Scientist: The target is a VRR-NUC domain-containing protein from Bacillales, possibly just one domain of it, and the binder is a nanobody.

Target: MTESQIENYLKQEIEKLNGLCLKFVSPGNKGVPDRIIILPNGNVVFAELKNGKQGRLSALQVRMQAVLKRLKCRTYVLTTKTEVDKLIAELRVEL

Starting nanobody: QVQLVESGGGLVQAGGSLRLSCAASRRTSNLGAMAWFRQAPGKEREFVAKIDWLDGSTTYGDSVKGRFTISRDNAEYLVYLQMDSLKPEDTAVYYCAARLGTNARTSPKAFYYWGQGTQVTVSS

A model of the two together, with the target as the first chain:
């Protein structure tokens, strides 16, 4: 699957949970995750999408992931449909 | 998929030390954390230690704090558990686990990938 196909799959699966999977854009802040996910329980998670083994985080993305982690935010790097399925299963149990 | 393989288990006398290793089958740069759990016969799986991949921060279970140390190698393939001052109650199968994403939880349900386990037996 392409990165775009994995991203669309994630969006569709989040919508099945009655959540939002929105493109996350922060002008002036490079390296923010691709998606902000908002769930019916009020939880928010961030997701970066990369294609398989070739998709690596940039230095800016790594730095931003570490900042989000320090702020107690949940952030994910998803590279396959199977990894999306694991995230969805985790979120479903928490609802 | 990530495969995890534990090694370094064995028989050791009380007061002794043992070092466990967990090898990942692939580079683990997209993982959020790796952890050690243990399970004694007839008991539930117990959290032992966790290391967060991005910043290397560590968390320990109360029963092992001060005696066990979790660490990782620079190549992002190995996680270690150094076990010092071992007691008979540390006898268990020790499991390596990993998860995607960052999460403060230490329950087994928060982890996605599991090794097959390695036996540690501490004799008195």
């Amino acid at each position: 699957m392409t990165e775009s196909q994995i991203e669309n799959y994630l969006k569709q699966e989040i919508e099945k949970l009655n959540g939002l999977c929105l493109k996350f854009v922060s002008p002036g802040n490079k390296g923010v995750p691709d998606r902000i996910i908002i769930l019916p329980n009020g939880n928010v998670v961030f997701a970066e999408l990369k294609n398989g083994k070739q998709g690596r985080l940039s230095a800016l993305q790594v730095r931003m992931q570490a900042v989000l982690k320090r702020l107690k935010c949940r952030t994910y790097v998803l590279t396959t449909k199977t990894e999306v399925d694991k995230l969805i299963a985790e979120l479903r149990v928490e609802l | 998929q990530v495969q995890l393989v534990e090694s370094g288990g064995g028989l050791v006398q009380a007061g002794g030390s043992l070092r466990l290793s967990c090898a990942a089958s692939r580079r683990t740069s997209n993982l959020g954390a790796m952890a050690w759990f243990r399970q004694a016969p007839g008991k539930e799986r117990e959290f032992v230690a966790k290391i967060d991949w991005l910043d290397g921060s560590t968390t320990y279970g109360d029963s092992v704090k001060g005696r066990f140390t979790i660490s990782r190698d620079n190549a992002e393939y190995l996680v270690y558990l150094q076990m010092d001052s071992l007691k008979p109650e540390d006898t268990a199968v020790y499991y390596c686990a990993a998860r995607l994403g960052t999460n403060a939880r230490t329950s087994p349900k928060a982890f996605y990938y599991w090794g097959q386990g390695t036996q540690v037996t501490v004799s008195s």

Where is the site?

Colleague: It spans the target's strand from Arg74 to Val77 and the helices carrying Lys69, Glu83 and Glu90. Numbering runs sequentially along each chain, without an antibody scheme. All structures and binding changes here are computed predictions, not measurements. Each variant is compared with the parent, the best design so far.

Scientist: Would ordering T102S/Y112L give me a better binder than I have now?

Colleague: No, a far worse one is predicted, with no reliable pose. In the parent's CDR3, Thr102 packs against target Lys69 and hydrogen-bonds to the backbone of Cys73 and Thr75, while Tyr112 lies against target Lys86 and Glu90, hydrogen-bonding to the latter. Losing either the threonine methyl or the tyrosine side chain could matter.

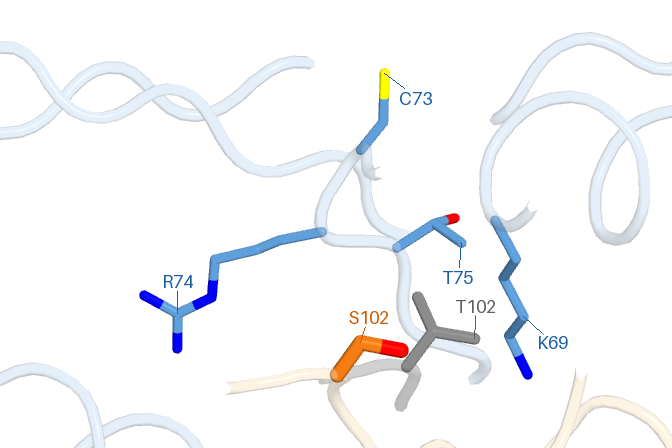
T102S near target Lys69, Cys73, Arg74 and Thr75, with the old side chain gray, the new one orange and target residues blue. These views use one predicted model apiece and draw its polar contacts as dashes; the text goes by what most predictions agree on, which may be fewer bonds.

Scientist: How would you classify N30S/N103Y for affinity: enhancing, neutral or detrimental?

Colleague: Enhancing, in the prediction, so this becomes the parent. In CDR1, Ser30 keeps the hydrogen bond to target Glu83 but gives up asparagine's contacts with Val77. In CDR3, Tyr103 trades a hydrogen bond to target Glu90 for packing on Arg74. Binder Thr102 also gains a hydrogen bond to target Thr75, and binder Arg26 no longer sits near the like charge of target Lys53. Neither swap can claim the gain alone.

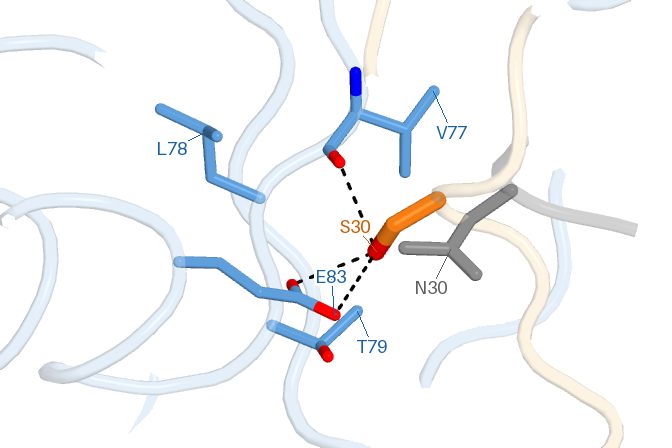
N30S beside target Val77, Leu78, Thr79 and Glu83.

Scientist: Is the effect of S29D/Y112L positive, negative or null?

Colleague: Negative for predicted affinity. Ser29 in CDR1 only grazes the target, whereas aspartate forms a salt bridge with target Arg56 and a hydrogen bond to the Leu57 backbone. Leu112 still touches target Lys86 but loses Glu90. That loss may outweigh the new bonds, though burying aspartate could carry its own cost.

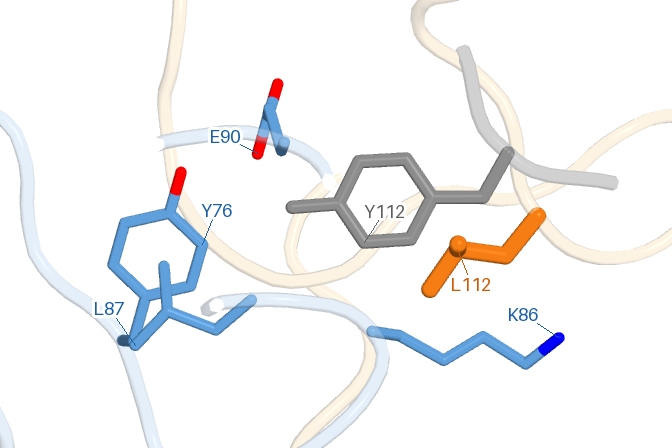
Y112L with target Tyr76, Lys86, Leu87 and Glu90.

Scientist: Tell me whether S29N raises binding.

Colleague: It doesn't; modelled binding is about flat, and Ser29 stays. Asparagine adds a hydrogen bond to the backbone of target Gly55, which perhaps only repays the bonds to water it displaces.

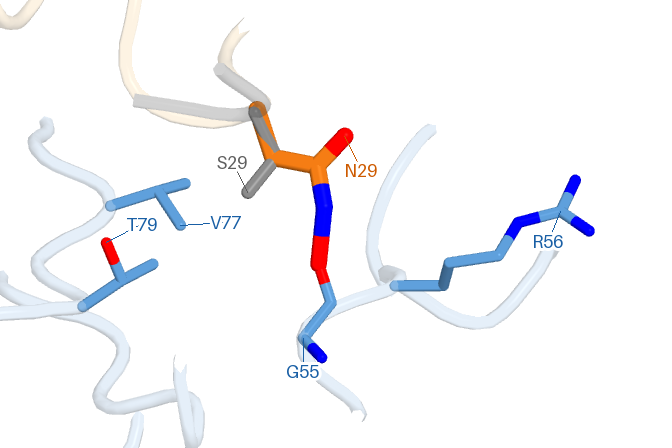
S29N near target Gly55, Arg56, Val77 and Thr79.

Scientist: Does D55Y/Y112R improve binding?

Colleague: No, predicted binding is far worse, and the complex has no dependable arrangement. The first swap removes the salt bridge from Asp55 in CDR2 to target Lys69. The second puts a positive charge near target Lys86, albeit also near Glu90. Either could be responsible.

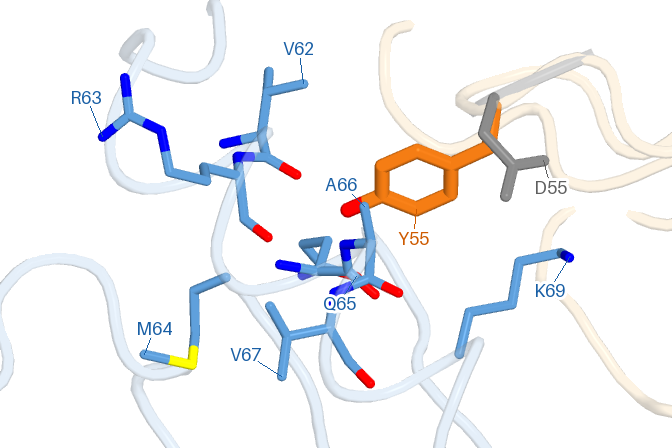
D55Y overlaid on the parent's pose, beside target Val62 through Val67 and Lys69.

Scientist: Would R99K/T102H get me a better binder?

Colleague: No, a much worse one is expected, with no convincing placement. The parent's Arg99 in CDR3 hydrogen-bonds to target Tyr76 and forms a salt bridge with Glu90. Lysine keeps the charge but lacks arginine's broad hydrogen-bonding head, and histidine may be too bulky where Thr102 hugs the target strand.

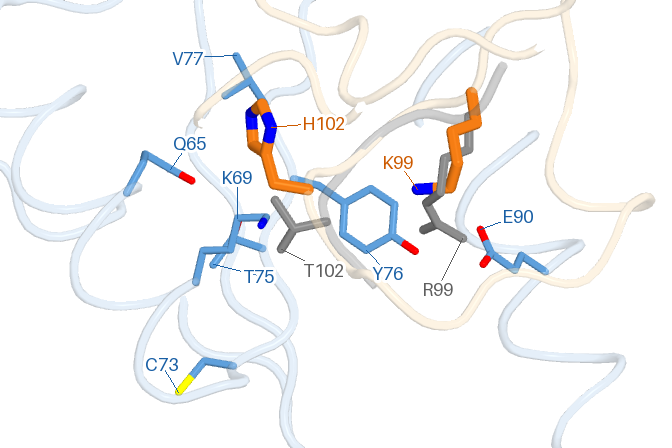
R99K/T102H among target Gln65, Lys69, Cys73, Thr75, Tyr76, Val77 and Glu90.

Scientist: Is L100P enhancing, neutral or detrimental?

Colleague: Strongly detrimental to computed binding, with no trustworthy pose. Leu100 in CDR3 packs against target Tyr76 and Glu83. Proline shortens that reach and restricts the backbone, which could distort the loop where it meets the strand.

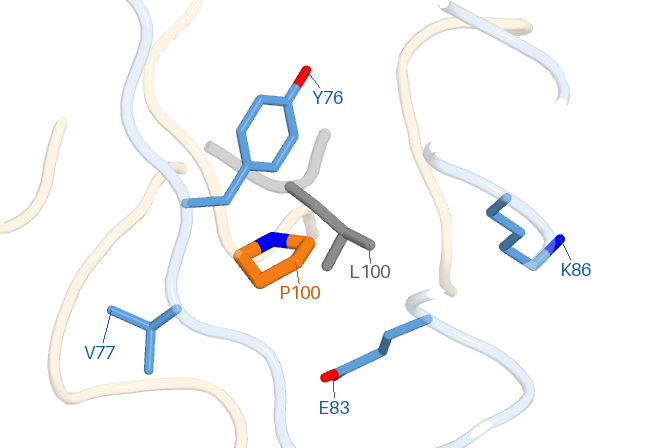
L100P with target Tyr76, Val77, Glu83 and Lys86.

Scientist: Is the effect of S30T positive, negative or null?

Colleague: Negative for modelled affinity. Threonine keeps serine's hydrogen bond to target Glu83 and adds packing on Thr79, so the contacts don't explain the drop. The extra methyl may be awkward in this part of CDR1.

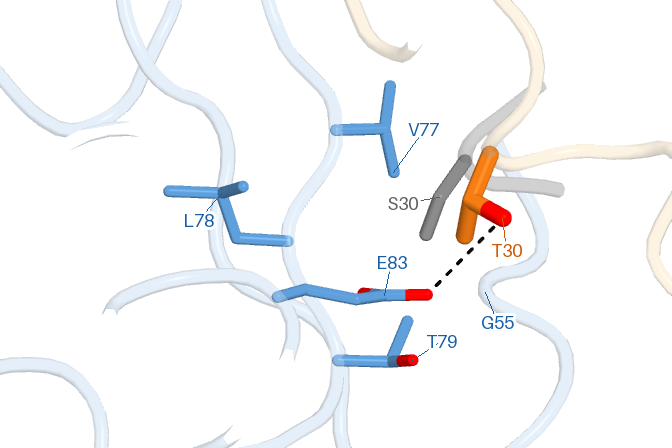
S30T near target Gly55, Val77, Leu78, Thr79 and Glu83.

Scientist: Say whether T28V/R99G raises binding.

Colleague: It doesn't; it sharply lowers predicted binding, leaving the pose uncertain. Thr28 in CDR1 has no lasting target contact, while glycine strips away the side chain that holds target Tyr76 and Glu90. I suspect R99G, though this pair doesn't isolate it.

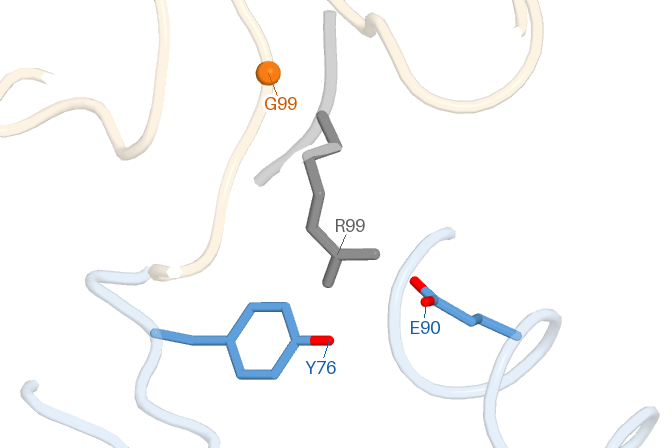
R99G facing target Tyr76 and Glu90.

Scientist: Does G101V improve binding to the target?

Colleague: No, it is predicted to make binding far worse, with no reliable docking. Gly101 in CDR3 just brushes target Thr75 and Tyr76. Light contact need not mean spare room: glycine may let the loop approach closely, or bend in a way valine resists.

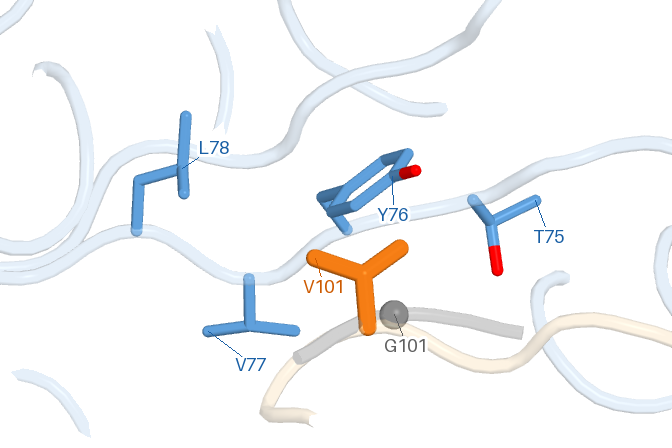
G101V superimposed on the parent's pose, with target Thr75, Tyr76, Val77 and Leu78.

Scientist: Would ordering T28S/Y103W give me a better binder?

Colleague: No, a worse one, by the prediction. Ser28 faintly touches target Glu83, and Trp103 keeps the packing on Arg74 while also reaching Glu94. These added contacts leave the decline unexplained.

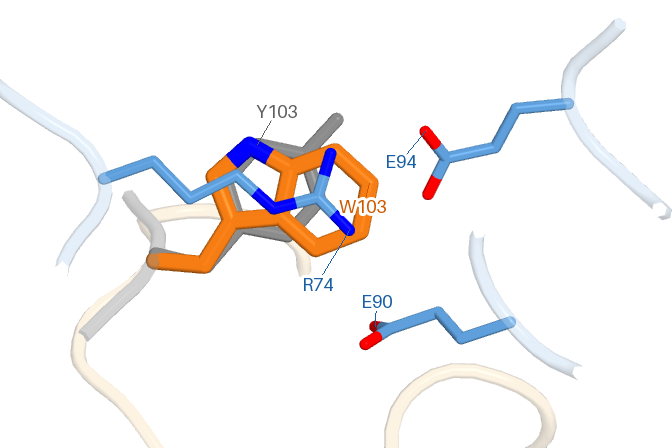
Y103W beside target Arg74, Glu90 and Glu94.

Scientist: Classify S29I: enhancing, neutral or detrimental?

Colleague: Enhancing for predicted affinity, and it joins the parent. Where serine hardly touches, isoleucine packs against target Lys50, Gly55, Arg56, Val77 and Thr79. Valine, the threonine methyl and the carbon chains of lysine and arginine all offer nonpolar surface. Covering it seems more useful than the hydrogen bond that Asn29 supplies.

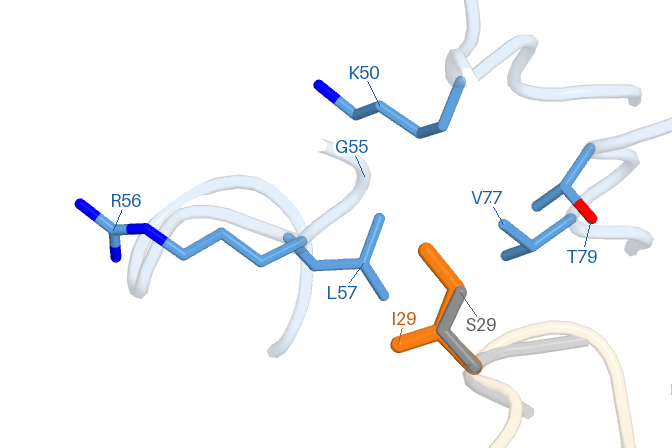
S29I among target Lys50, Gly55, Arg56, Leu57, Val77 and Thr79.

Scientist: Is the effect of G101F positive, negative or null?

Colleague: Strongly negative for computed binding, and no credible pose emerges. A ring replaces the glycine lying next to target Thr75 and Tyr76. Together with the valine result, this suggests the position needs glycine's size or backbone freedom.

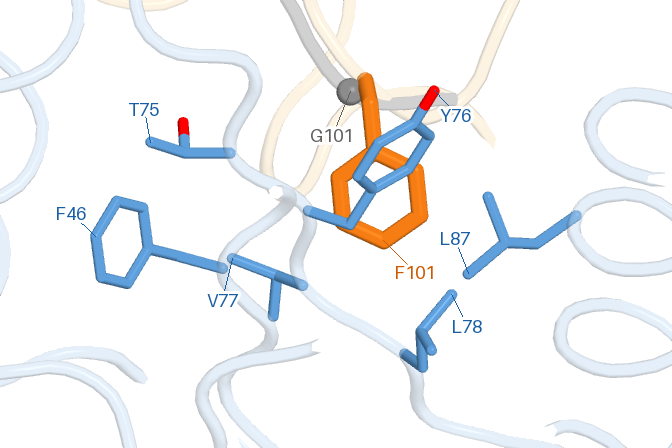
G101F laid over the parent's pose, with target Phe46, Thr75 through Leu78 and Leu87.

Scientist: Tell me whether Y112F raises binding.

Colleague: It doesn't; predicted binding is essentially level, so tyrosine stays. Phenylalanine loses the hydrogen bond to target Glu90 but still packs on both Lys86 and Glu90. The hydroxyl looks dispensable, so any harm from Leu112 earlier more likely reflects the missing ring.

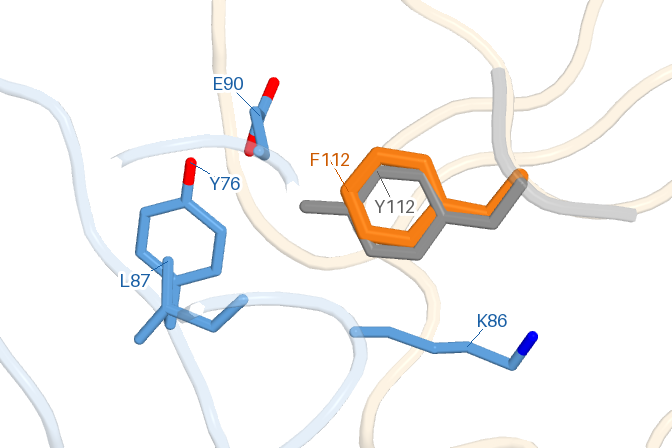
Y112F against target Tyr76, Lys86, Leu87 and Glu90.

Scientist: Does S30W/Y103F improve binding?

Colleague: No, modelled binding is far worse, without a dependable pose. Tryptophan removes the Ser30 hydroxyl that bonds to target Glu83 and adds bulk where even threonine is unfavorable. That seems a likelier cause than trimming the hydroxyl from Tyr103, which only packs on target Arg74, but the swaps aren't separated.

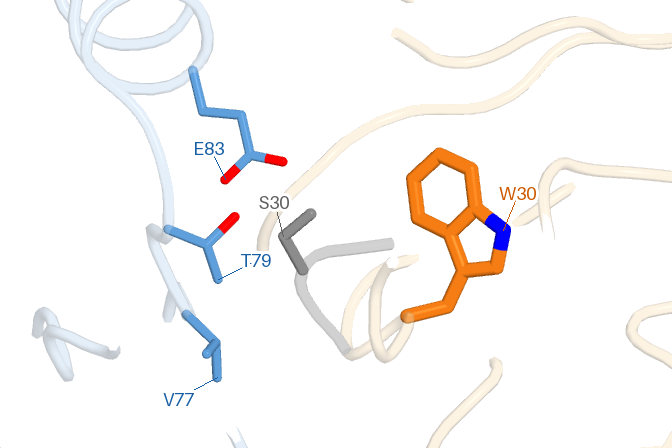
S30W overlaid on the parent's pose, near target Val77, Thr79 and Glu83.

Scientist: Would R99T give me a better binder than I have now?

Colleague: No, a far worse one is expected, with no reliable placement. Threonine is uncharged and probably too short to replace arginine's bonds to target Tyr76 and Glu90. This single swap shows that Arg99 matters in the predictions, despite sitting near the like charge of target Arg74.

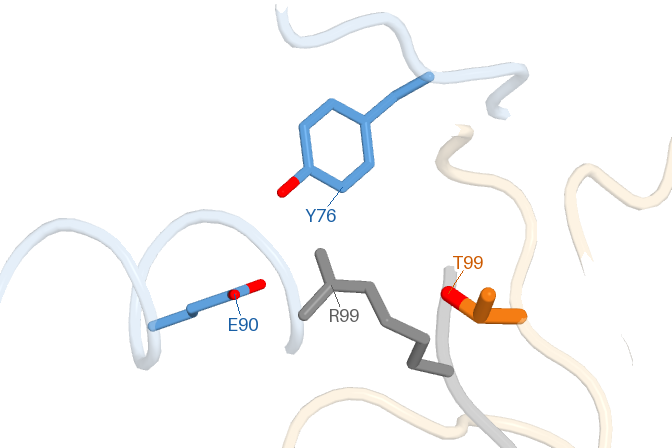
R99T facing target Tyr76 and Glu90.

Scientist: Is L54I/Y103L enhancing, neutral or detrimental?

Colleague: Enhancing for modelled affinity, and both swaps carry forward. In CDR2, Ile54 keeps leucine's packing on target Gln65, Ala66 and Lys69 and adds Val62. Leu103 still packs on target Arg74, so a ring appears unnecessary there. A closer fit to the helix is plausible, but either swap could supply the gain.

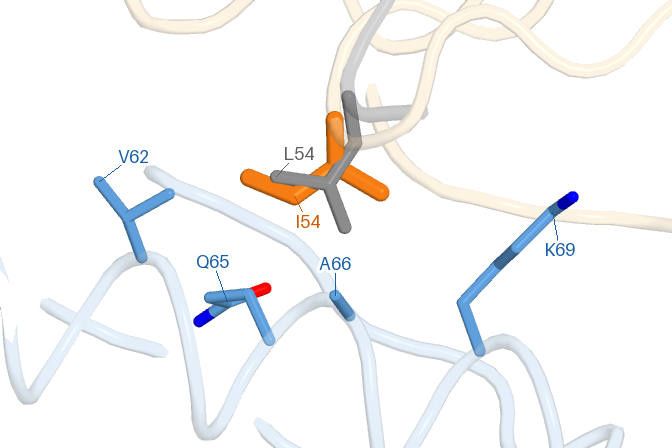
L54I against target Val62, Gln65, Ala66 and Lys69.

Scientist: Is the effect of S30N/I54L positive, negative or null?

Colleague: Strongly negative for predicted affinity. Asn30 keeps the bond to target Glu83 and regains its contacts with Val77, but binder Ile29 loses its own packing on Val77, and binder Thr102 loses a hydrogen bond to target Thr75. Leu54 touches only target Gln65. Both swaps restore starting residues, so their cost may depend on the new surroundings, with Asn30 perhaps competing against Ile29.

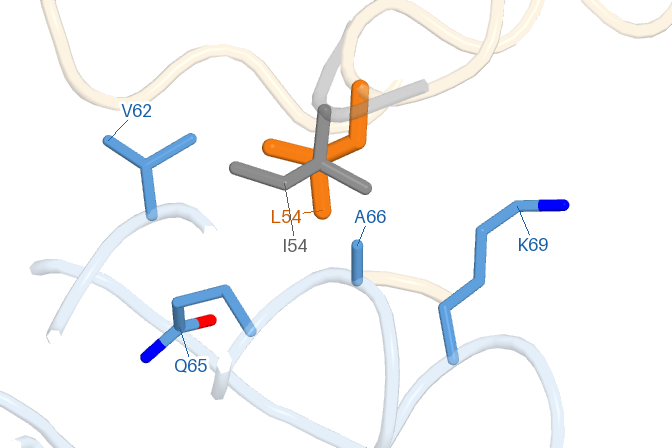
I54L beside target Val62, Gln65, Ala66 and Lys69.

Scientist: Which design comes out best overall?

Colleague: The one carrying S29I/N30S/L54I/N103L relative to the start. Its predicted binding is far better than the starting nanobody's, though confidence in the interface is only moderate.

Final nanobody: QVQLVESGGGLVQAGGSLRLSCAASRRTISLGAMAWFRQAPGKEREFVAKIDWIDGSTTYGDSVKGRFTISRDNAEYLVYLQMDSLKPEDTAVYYCAARLGTLARTSPKAFYYWGQGTQVTVSS

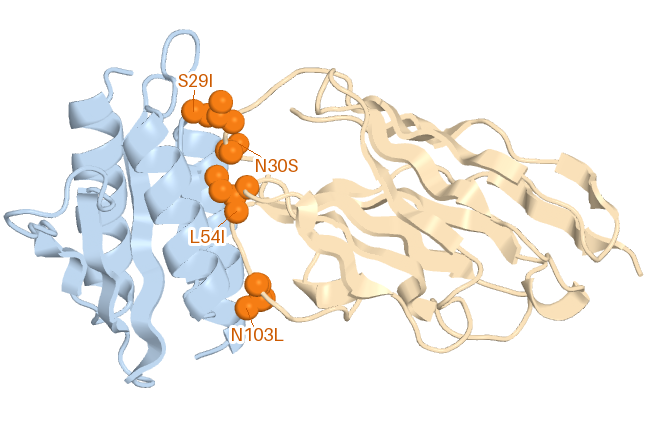
The whole final complex, with the target pale blue, the binder pale orange and side chains that differ from the start as orange spheres.

Scientist: What does this target want from a binder?

Colleague: The predictions favor a CDR3 that lies closely along the target's strand: Arg99 bonding to target Tyr76 and Glu90, Leu100 packing on Tyr76, glycine at 101, and Thr102 bonding to the strand's backbone. Binder position 103 can use leucine against target Arg74, and 112 suits an aromatic ring over target Lys86 and Glu90, with or without a hydroxyl.

In CDR1, they favor nonpolar Ile29 against target Lys50, Val77 and Thr79, beside a small Ser30 bonding to Glu83. In CDR2, the best design sets Ile54 against the target helix and surrounds target Lys69 with binder Asp52, Asp55 and Ser57, though none of these is tested singly.

They argue against replacing Arg99, putting proline at 100, or enlarging 30 or 101. Extra contacts alone don't ensure better predicted binding.